# Designing a minibinder against a Companilactobacillus transcription regulator

The target is a transcription regulator from Companilactobacillus: MDRIFGILIKNVSNDLNRDAEKFAVTLDLTRMQMSIIDYIARNESDRDIFQKDIEKEFNIRRASATSALKLMEKKDLLVRVPTQKDARLKRLILTTKSRQMTEKISDYFETTENMVNQIVGAKKISTVKEGLTKISDYFNK

The starting binder is: MTKRERALKELERLFLRFIDLFVAHVRGGMKSESKFKAAERALAREGDALKRLIDADPAAAKDPKAQRHRRLIKQFSEIIDDARGMLEEYLAAQ

Predicted structure:
């Protein structure tokens, strides 16, 4: 019997996460903190970034996002800025400490993305990503 | 180091200074109207200095990172306006 799809996905996810964690440690970050900094840096010039965006992007529960963001605030990686319309809705803004890391973090993710594209092949990578997206969309209804 | 590289490094330094000031203002909270206005003026001066440097430098006009900095100082000015509105509402309720 061929290896089932769920086991393959779990193993690839674990492999990628371990690699990212090794890099994140060099910046005194967890893998999740590194990912959140990268996400905010990529998107903040286009729109305000809120906790709900973190929950959606990383497919994590509200409590987990809250805990991660509180720790990042304590580590001086970001601040949360209330909005006038709803003081409970807070913008996530990177500090200088985080912004000094964003180029290295971006380079890491770009290098990893390029390596995955080479391993899978240029003709197949879009099909693989489309398939993964469809599966994810089905379960997040 | 080339002239363009030096200009881009100076833009990065000014942007990070603006971010430090913004973060300090956010963390300082609503201490008093006069301190809030002083922080707003300081942020405006730093933001204007960064914009002038971008506008005066043809290399910056082409650099995506410098243009992102320009957009961010505009967004952060809007955040300060939002915070002023909140302060005014708080003071009116006293």
């Amino acid at each position: 019997m061929d290896r089932i799809f769920g086991i393959l996905i779990k193993n690839v996810s674990n492999d990628l996460n371990r690699d990212a964690e090794k890099f994140a440690v060099t910046l005194d970050l967890t893998r999740m903190q590194m990912s959140i900094i990268d996400y905010i840096a990529r998107n903040e010039s286009d729109r305000d970034i809120f906790q709900k965006d973190i929950e959606k992007e990383f497919n994590i529960r509200r409590a987990s996002a809250t805990s991660a963001l509180k720790l990042m605030e304590k580590k001086d990686l970001l601040v949360r800025v209330p909005t006038q319309k709803d003081a409970r809705l807070k913008r996530l803004i990177l500090t200088t400490k985080s912004r000094q890391m964003t180029e290295k973090i971006s380079d890491y993710f770009e290098t990893t993305e390029n390596m995955v594209n080479q391993i899978v092949g240029a003709k197949k990578i879009s099909t693989v990503k489309e398939g993964l997206t469809k599966i994810s969309d089905y379960f997040n209804k | 180091m080339t002239k363009r590289e030096r200009a881009l490094k100076e833009l990065e330094r000014l942007f990070l200074r603006f971010i430090d000031l913004f973060v300090a203002h956010v963390r300082g909270g609503m201490k008093s109207e006069s301190k809030f206005k002083a922080a707003e003026r300081a942020l405006a001066r730093e933001g204007d200095a960064l914009k002038r440097l971008i506008d005066a430098d043809p290399a910056a006009a082409k650099d995506p990172k410098a243009q992102r900095h320009r957009r961010l100082i505009k967004q952060f000015s809007e955040i300060i306006d939002d915070a002023r509105g909140m302060l005014e509402e708080y003071l009116a309720a006293q």

All structures and binding effects described here, however plausible, are computed predictions and not measurements.

1. Ser34→Arg: no predicted change in binding. Position 34 lies in the binder's second helix, where neither the short serine nor the long, positively charged arginine keeps up a contact with the target. The extra reach and charge apparently find no partner, and the starting design remains the current lead.

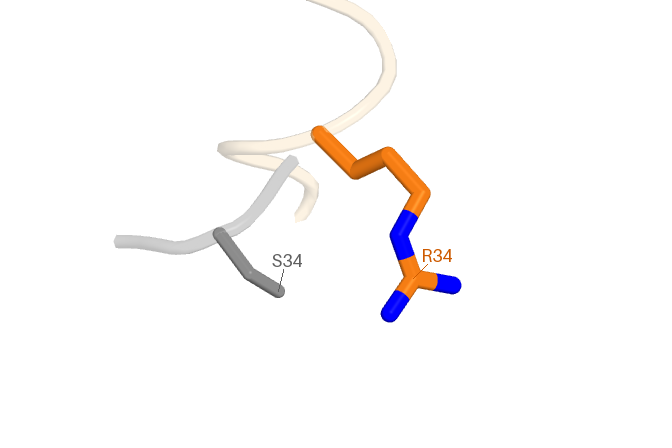
Ser34→Arg, with the old binder laid onto the new pose, the old side chain gray and the new one orange; target residues, otherwise blue, are too distant to be drawn. These views use one predicted model apiece and draw its polar contacts as dashes; a bond that most other predictions lack is treated as absent in the text.

2. Upon Lys74→Gly, the complex with the target is predicted to form more readily. This position in the binder's fourth helix has no lasting contact with the target before or after the edit, so the contacts do not explain the gain. Nor does helix propensity, since glycine usually destabilizes a helix. The mutant becomes the current lead, and Gly74 is carried forward.

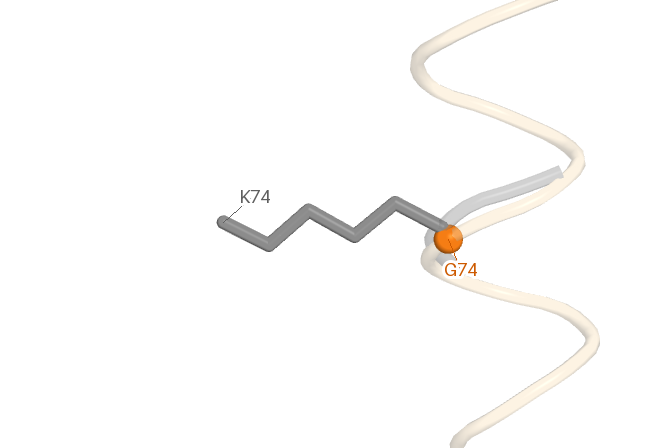
Lys74→Gly, with no target residue near enough to be shown.

3. The Ile79→Glu mutant is predicted to bind the target worse. In the fourth helix, isoleucine rests against the target's Arg91, and glutamate replaces that packing with a salt bridge. However, the binder's Asp82 loses its own bridge to Arg91, while its Gln75 and Phe76 pick up contacts with that arginine. The likely lesson is that a new salt bridge adds little when it displaces an existing one and costs nonpolar packing as well. Ile79 stays.

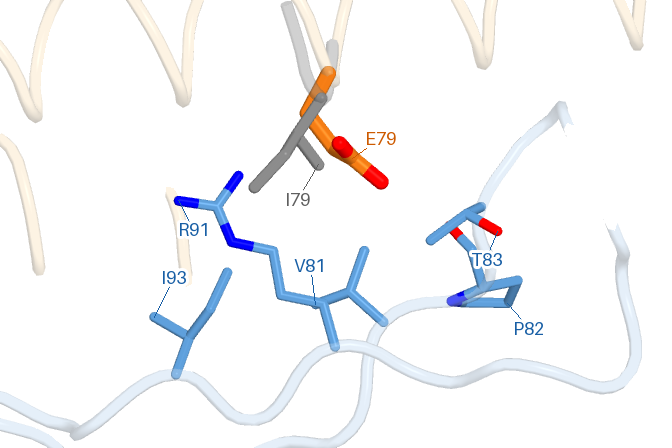
Ile79→Glu, with the target's Val81, Pro82, Thr83, Arg91 and Ile93.

4. Glu89→Asp: no change in modelled binding. Glutamate, late in the fourth helix, forms a hydrogen bond with the target's Gln84. Aspartate keeps the negative charge but is shorter by a methylene group, and it only grazes Gln84. This suggests that the hydrogen bond itself contributes little. The current lead keeps Glu89.

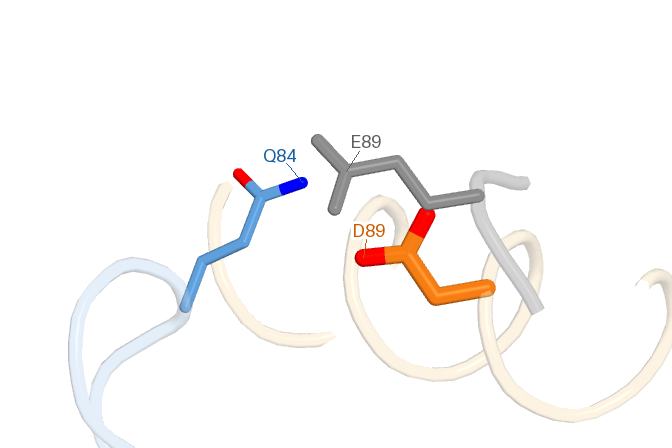
Glu89→Asp beside the target's Gln84.

5. Upon Leu72→Thr, the complex is expected to form about as readily. Leucine in the fourth helix lies against the target's Glu44 and Ser45, whereas the smaller threonine reaches only Glu44. Nearby, the binder's Gln75 loses its hydrogen bond to the backbone of Glu44, and the binder's Arg71 gains a salt bridge with the target's Asp46. These changes may roughly cancel. Leu72 is retained.

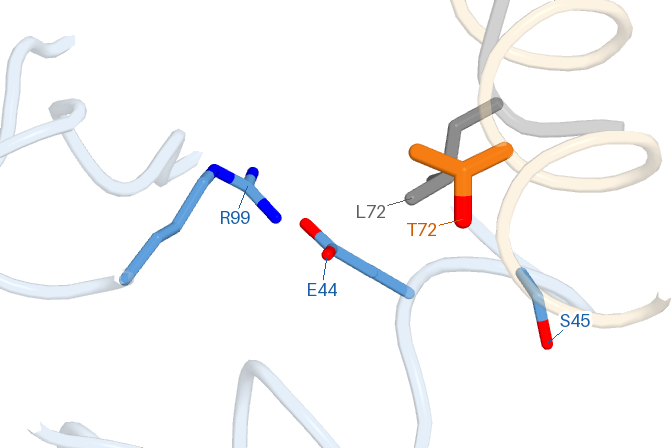
Leu72→Thr, with the target's Glu44, Ser45 and Arg99.

6. The Val26→Gln mutant is predicted to bind the target far worse. Valine in the first helix sits against Val79 and Val81, a nonpolar patch on a target strand. Glutamine only brushes Val79, and the whole binder shifts: its Leu16 and Ile19 come away from the target's Thr96, while its Phe15 and Ile19 meet the target's Ile93. A longer, polar side chain probably fits poorly here, since valine side chains offer its amide no hydrogen bonds. Val26 stays.

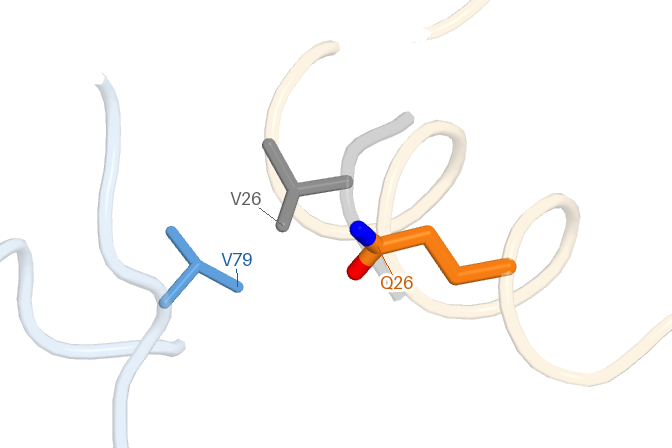
Val26→Gln near the target's Val79, with the old binder superimposed on the new pose.

7. Asp82→Pro: essentially no change in predicted binding. Aspartate in the fourth helix lies against the target's Thr83 and Gln84, hydrogen-bonds to the backbone of Gln84 and forms a salt bridge with Arg91. Proline preserves only the packing, and the binder's Met86 also loses touch with that target loop. Meanwhile the binder's Gln75 trades its hydrogen bond for new ones to the target's Arg91 and Ser45 backbone, which may compensate. The tolerance is notable because proline tends to disrupt helices. The current lead keeps Asp82.

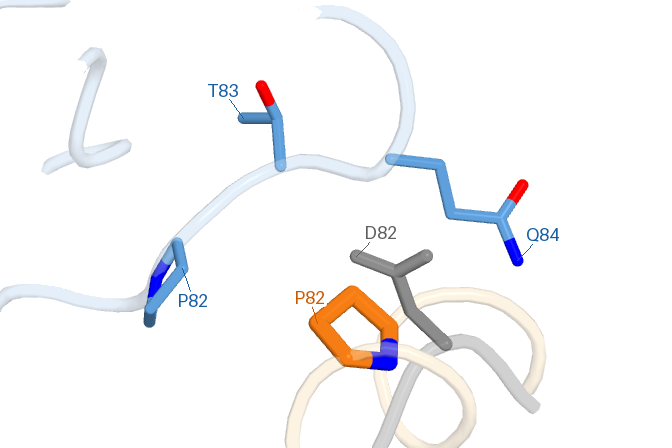
Asp82→Pro, with the target's Pro82, Thr83 and Gln84 and the old binder laid onto the new pose.

8. Upon Leu16→Thr, the complex is predicted to form less readily. Leucine in the first helix fits against Thr96 and Arg99 on a target helix, while threonine makes only a glancing contact with Thr96. The binder's Ile19 and Asp20 lose their packing against Thr96 too. Leucine's nonpolar reach seems to help seat this stretch of the binder, a role the shorter, more polar threonine may be unable to fill. Leu16 stays.

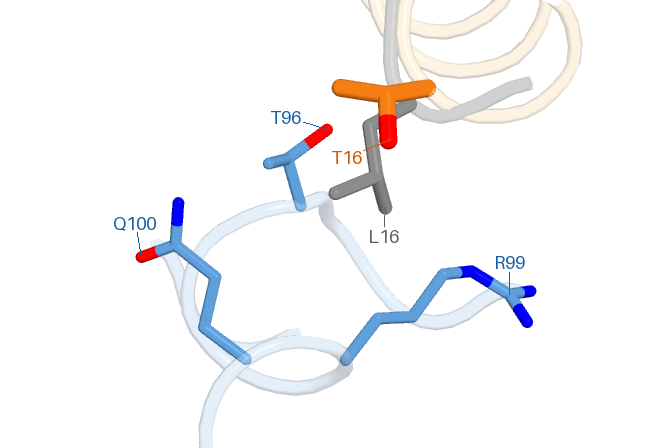
Leu16→Thr, with the target's Thr96, Arg99 and Gln100.

9. The Gln75→Pro mutant is expected to bind the target about as well. Glutamine in the fourth helix hydrogen-bonds to the backbone of the target's Glu44 and leans on Ser45. Proline cannot donate a hydrogen bond and holds no stable contact with the target. These interactions therefore appear dispensable: a residue can sit in an interface without carrying it. Gln75 is retained.

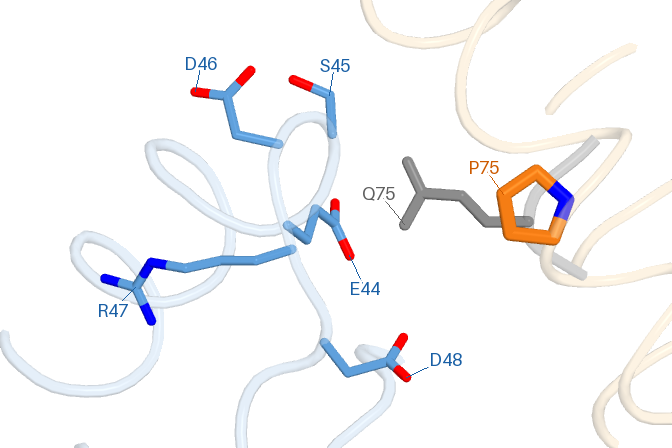
Gln75→Pro beside the target segment from Glu44 to Asp48.

10. Asp81→Ala: a better binder, by prediction. Neither residue at this position in the fourth helix engages the target steadily, so any explanation is indirect. Alanine favors a helix much more than aspartate does, and it may stabilize the segment that presents the binder's Ile79 and Asp82 to the target. This mutant becomes the current lead, carrying both Gly74 and Ala81.

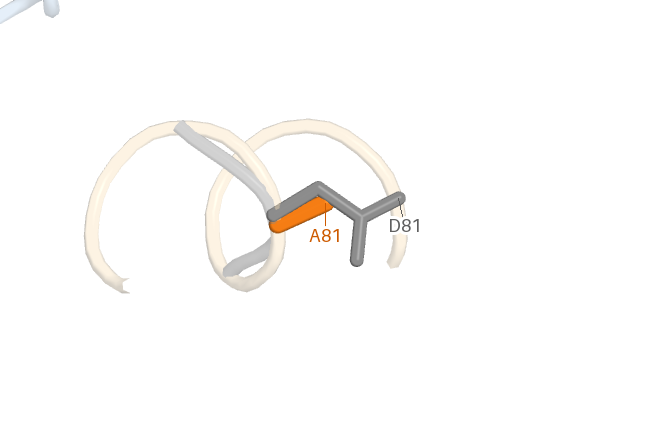
Asp81→Ala, with no target residue within drawing distance.

11. Upon Glu89→Asp, now made with Ala81 present, the modelled complex forms about as readily. This time aspartate preserves the hydrogen bond that glutamate makes to the target's Gln84. The outcome matches that of mutant 4, where the bond is lost, which supports the view that it is not decisive. Glu89 again stays.

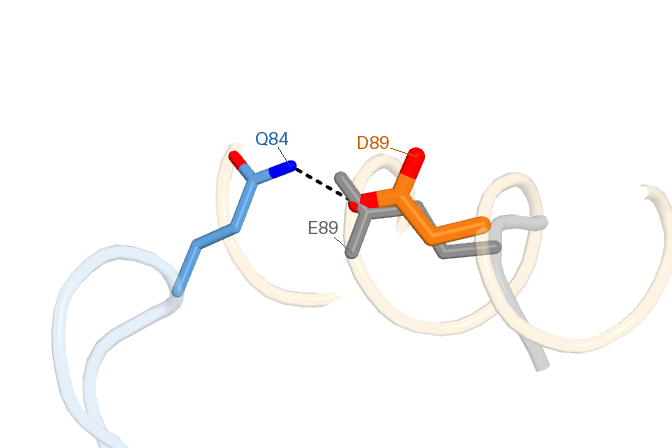
Glu89→Asp, shown with Gln84 of the target.

12. The Glu89→Leu mutant is predicted to bind the target far worse. Leucine cannot make glutamate's hydrogen bond to the target's Gln84 and finds no other lasting contact. Across the interface, the binder's Ile19 loses its packing against the target's Thr95, Thr96 and Arg99, although the binder's Phe15 and Arg71 gain contacts. Given mutant 4, the missing hydrogen bond is unlikely to be the whole cause. A nonpolar side chain here may instead disturb how the binder sits. The edit is dropped.

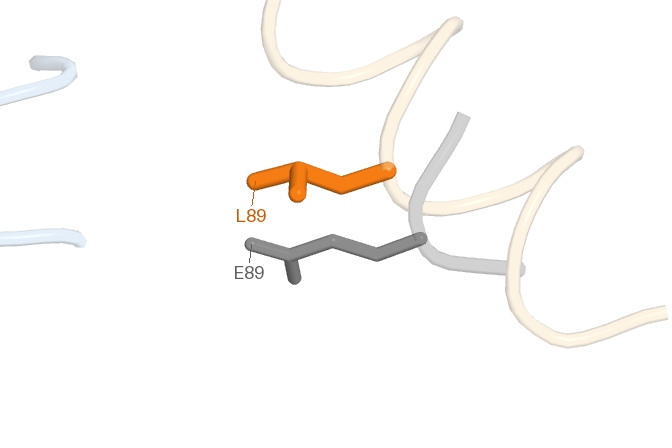
Glu89→Leu, with the old binder overlaid on the new pose and no target residue close enough to appear.

13. Phe76→Trp: a far worse binder, as modelled. Phenylalanine in the fourth helix presses against the target's Ile93, but tryptophan has no settled target contact, and the binder changes position. Its Phe15 and Ile19 move onto Ile93, while Ile19 leaves the target's Thr96 and Arg99. Both side chains are aromatic, so the probable problem is size and shape, with the larger indole ring unable to fit where the phenyl ring does. Phe76 stays.

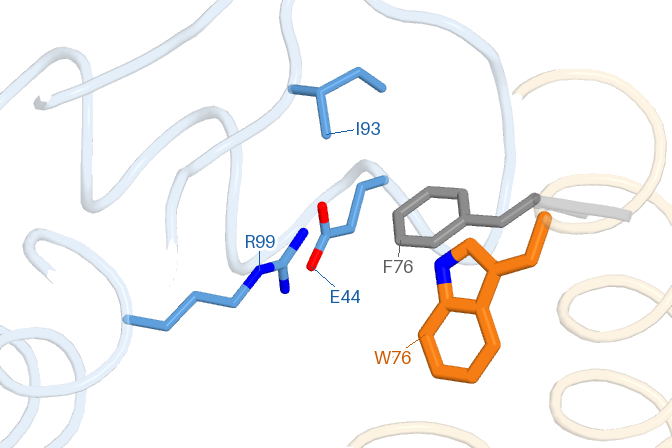
Phe76→Trp, with the target's Glu44, Ile93 and Arg99.

14. Upon Glu46→Tyr, the complex is predicted to form far more readily. Position 46 is in the binder's second helix, and neither residue there keeps a contact with the target. Elsewhere, the binder's Phe22 now meets the target's Val81, and its Met30 covers Val81 and Pro82. The binder's Asp20 lets go of the target's Thr96, and its Lys65 loses a salt bridge with the target's Glu103. Tyrosine may alter packing within the binder so that more nonpolar surface reaches the target strand. The mutant becomes the current lead, adding Tyr46 to Gly74 and Ala81.

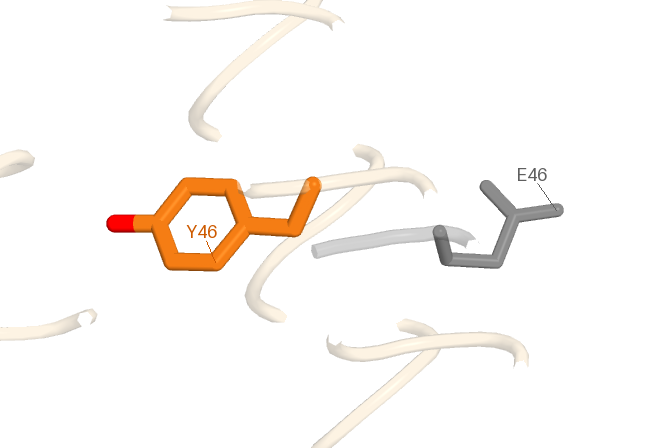
Glu46→Tyr, with the old binder laid onto the new pose and no target residue near enough to be drawn.

15. The Gln75→Arg mutant is predicted to bind the target about as well. In the current lead, Gln75 lies against the target's Arg47 and hydrogen-bonds to Asp48. Arginine keeps the packing, also touches the target's Ser45, and forms a salt bridge with Asp48. Matching the charge brings no clear benefit, which agrees with the proline result in suggesting that little depends on this side chain. Gln75 is retained.

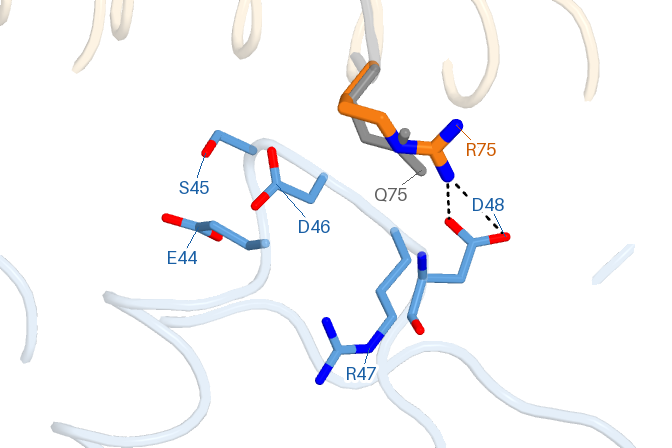
Gln75→Arg, with the target's Glu44, Ser45, Asp46, Arg47 and Asp48.

16. Val26→Ala: no appreciable change in computed binding. Valine nestles against the target's Val79 and Val81, whereas alanine scarcely reaches either. Compare glutamine, which also gives up this packing but fares far worse in an earlier lead. The inference is that position 26 tolerates a smaller nonpolar group much more easily than a larger polar one. The current lead keeps Val26.

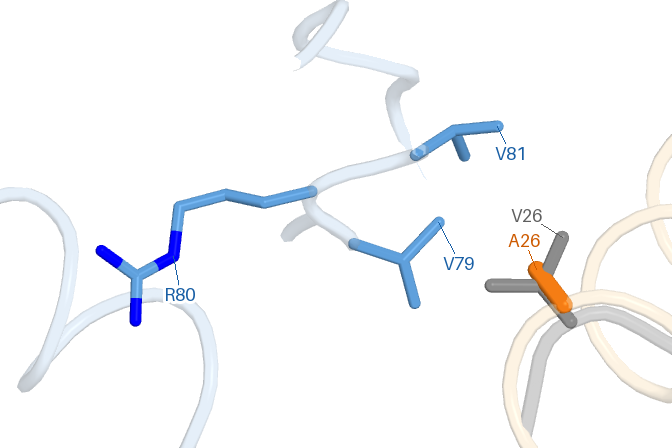
Val26→Ala, with the target's Val79, Arg80 and Val81.

17. Upon Glu89→Thr, the complex is expected to form about as readily. Glutamate both rests against and hydrogen-bonds to the target's Gln84, while threonine only skims it. Neither the negative charge nor close contact seems necessary. Since aspartate and threonine are tolerated and leucine is not, polarity is plausibly what matters at this position. Glu89 stays.

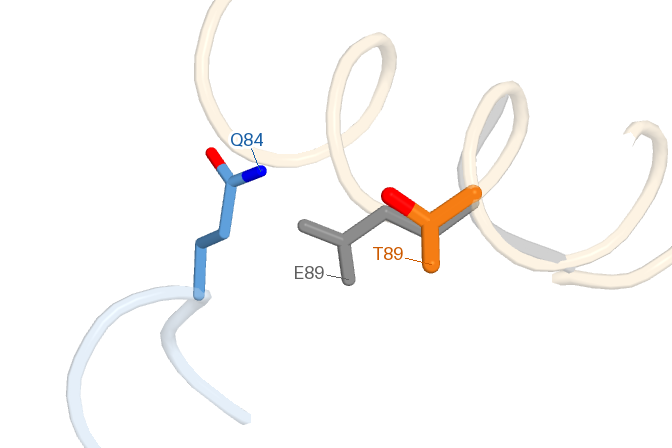
Glu89→Thr next to the target's Gln84.

18. The Gly74→Lys mutant is predicted to bind the target about as well. The edit restores the starting residue, and again neither glycine nor lysine has a persistent target contact. The advantage of glycine in mutant 2 is thus not evident once Ala81 and Tyr46 are present, so it may depend on the surrounding sequence. The current lead is unchanged.

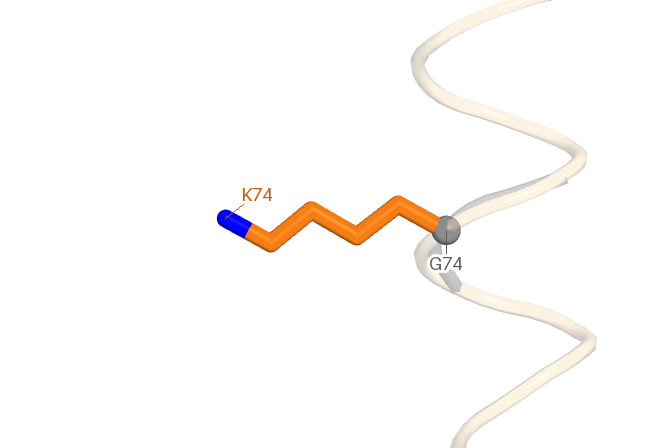
Gly74→Lys, with no target residue close enough to be shown.

The best design overall is mutant 14, which combines Glu46→Tyr, Lys74→Gly and Asp81→Ala. It is predicted to bind far better than the starting design, and its interface is modelled with confidence.

Its sequence is: MTKRERALKELERLFLRFIDLFVAHVRGGMKSESKFKAAERALARYGDALKRLIDADPAAAKDPKAQRHRRLIGQFSEIIADARGMLEEYLAAQ

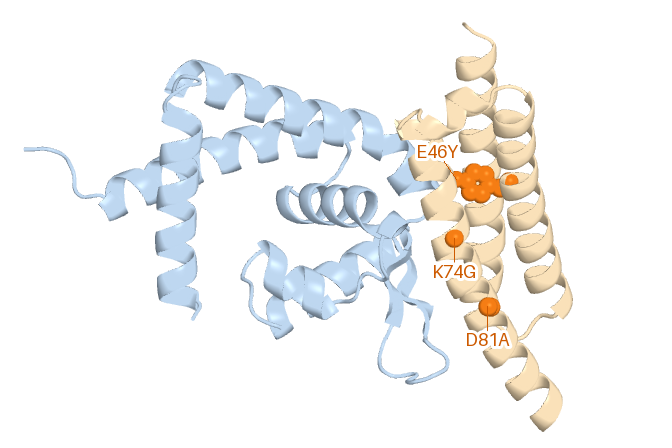
The whole final complex, with the target pale blue, the binder pale orange and the side chains that differ from the start as orange spheres.

Against this target, the predictions favor a largely nonpolar contact surface built from the binder's first and fourth helices. On the first, Phe15, Leu16 and Ile19 cover the target's Thr95, Thr96 and Arg99, while Phe22, Val23, Val26 and the adjoining loop's Met30 cover the target strand from Val79 to Pro82. On the fourth, Phe76 meets the target's Ile93, and Ile79 meets its Arg91. Among the residues tried, the preference is for leucine's reach at 16, a small nonpolar side chain at 26, a phenyl ring at 76, a nonpolar side chain at 79 and a polar one at 89. Binder positions 72, 75 and 82 appear more forgiving.

The predictions disfavor threonine at 16, glutamine at 26, tryptophan at 76, glutamate at 79 and leucine at 89. Every predicted gain comes from a position with no steady target contact, so the favored binder keeps its nonpolar contacts intact and supports them indirectly, most clearly with tyrosine at 46 and also with alanine at 81.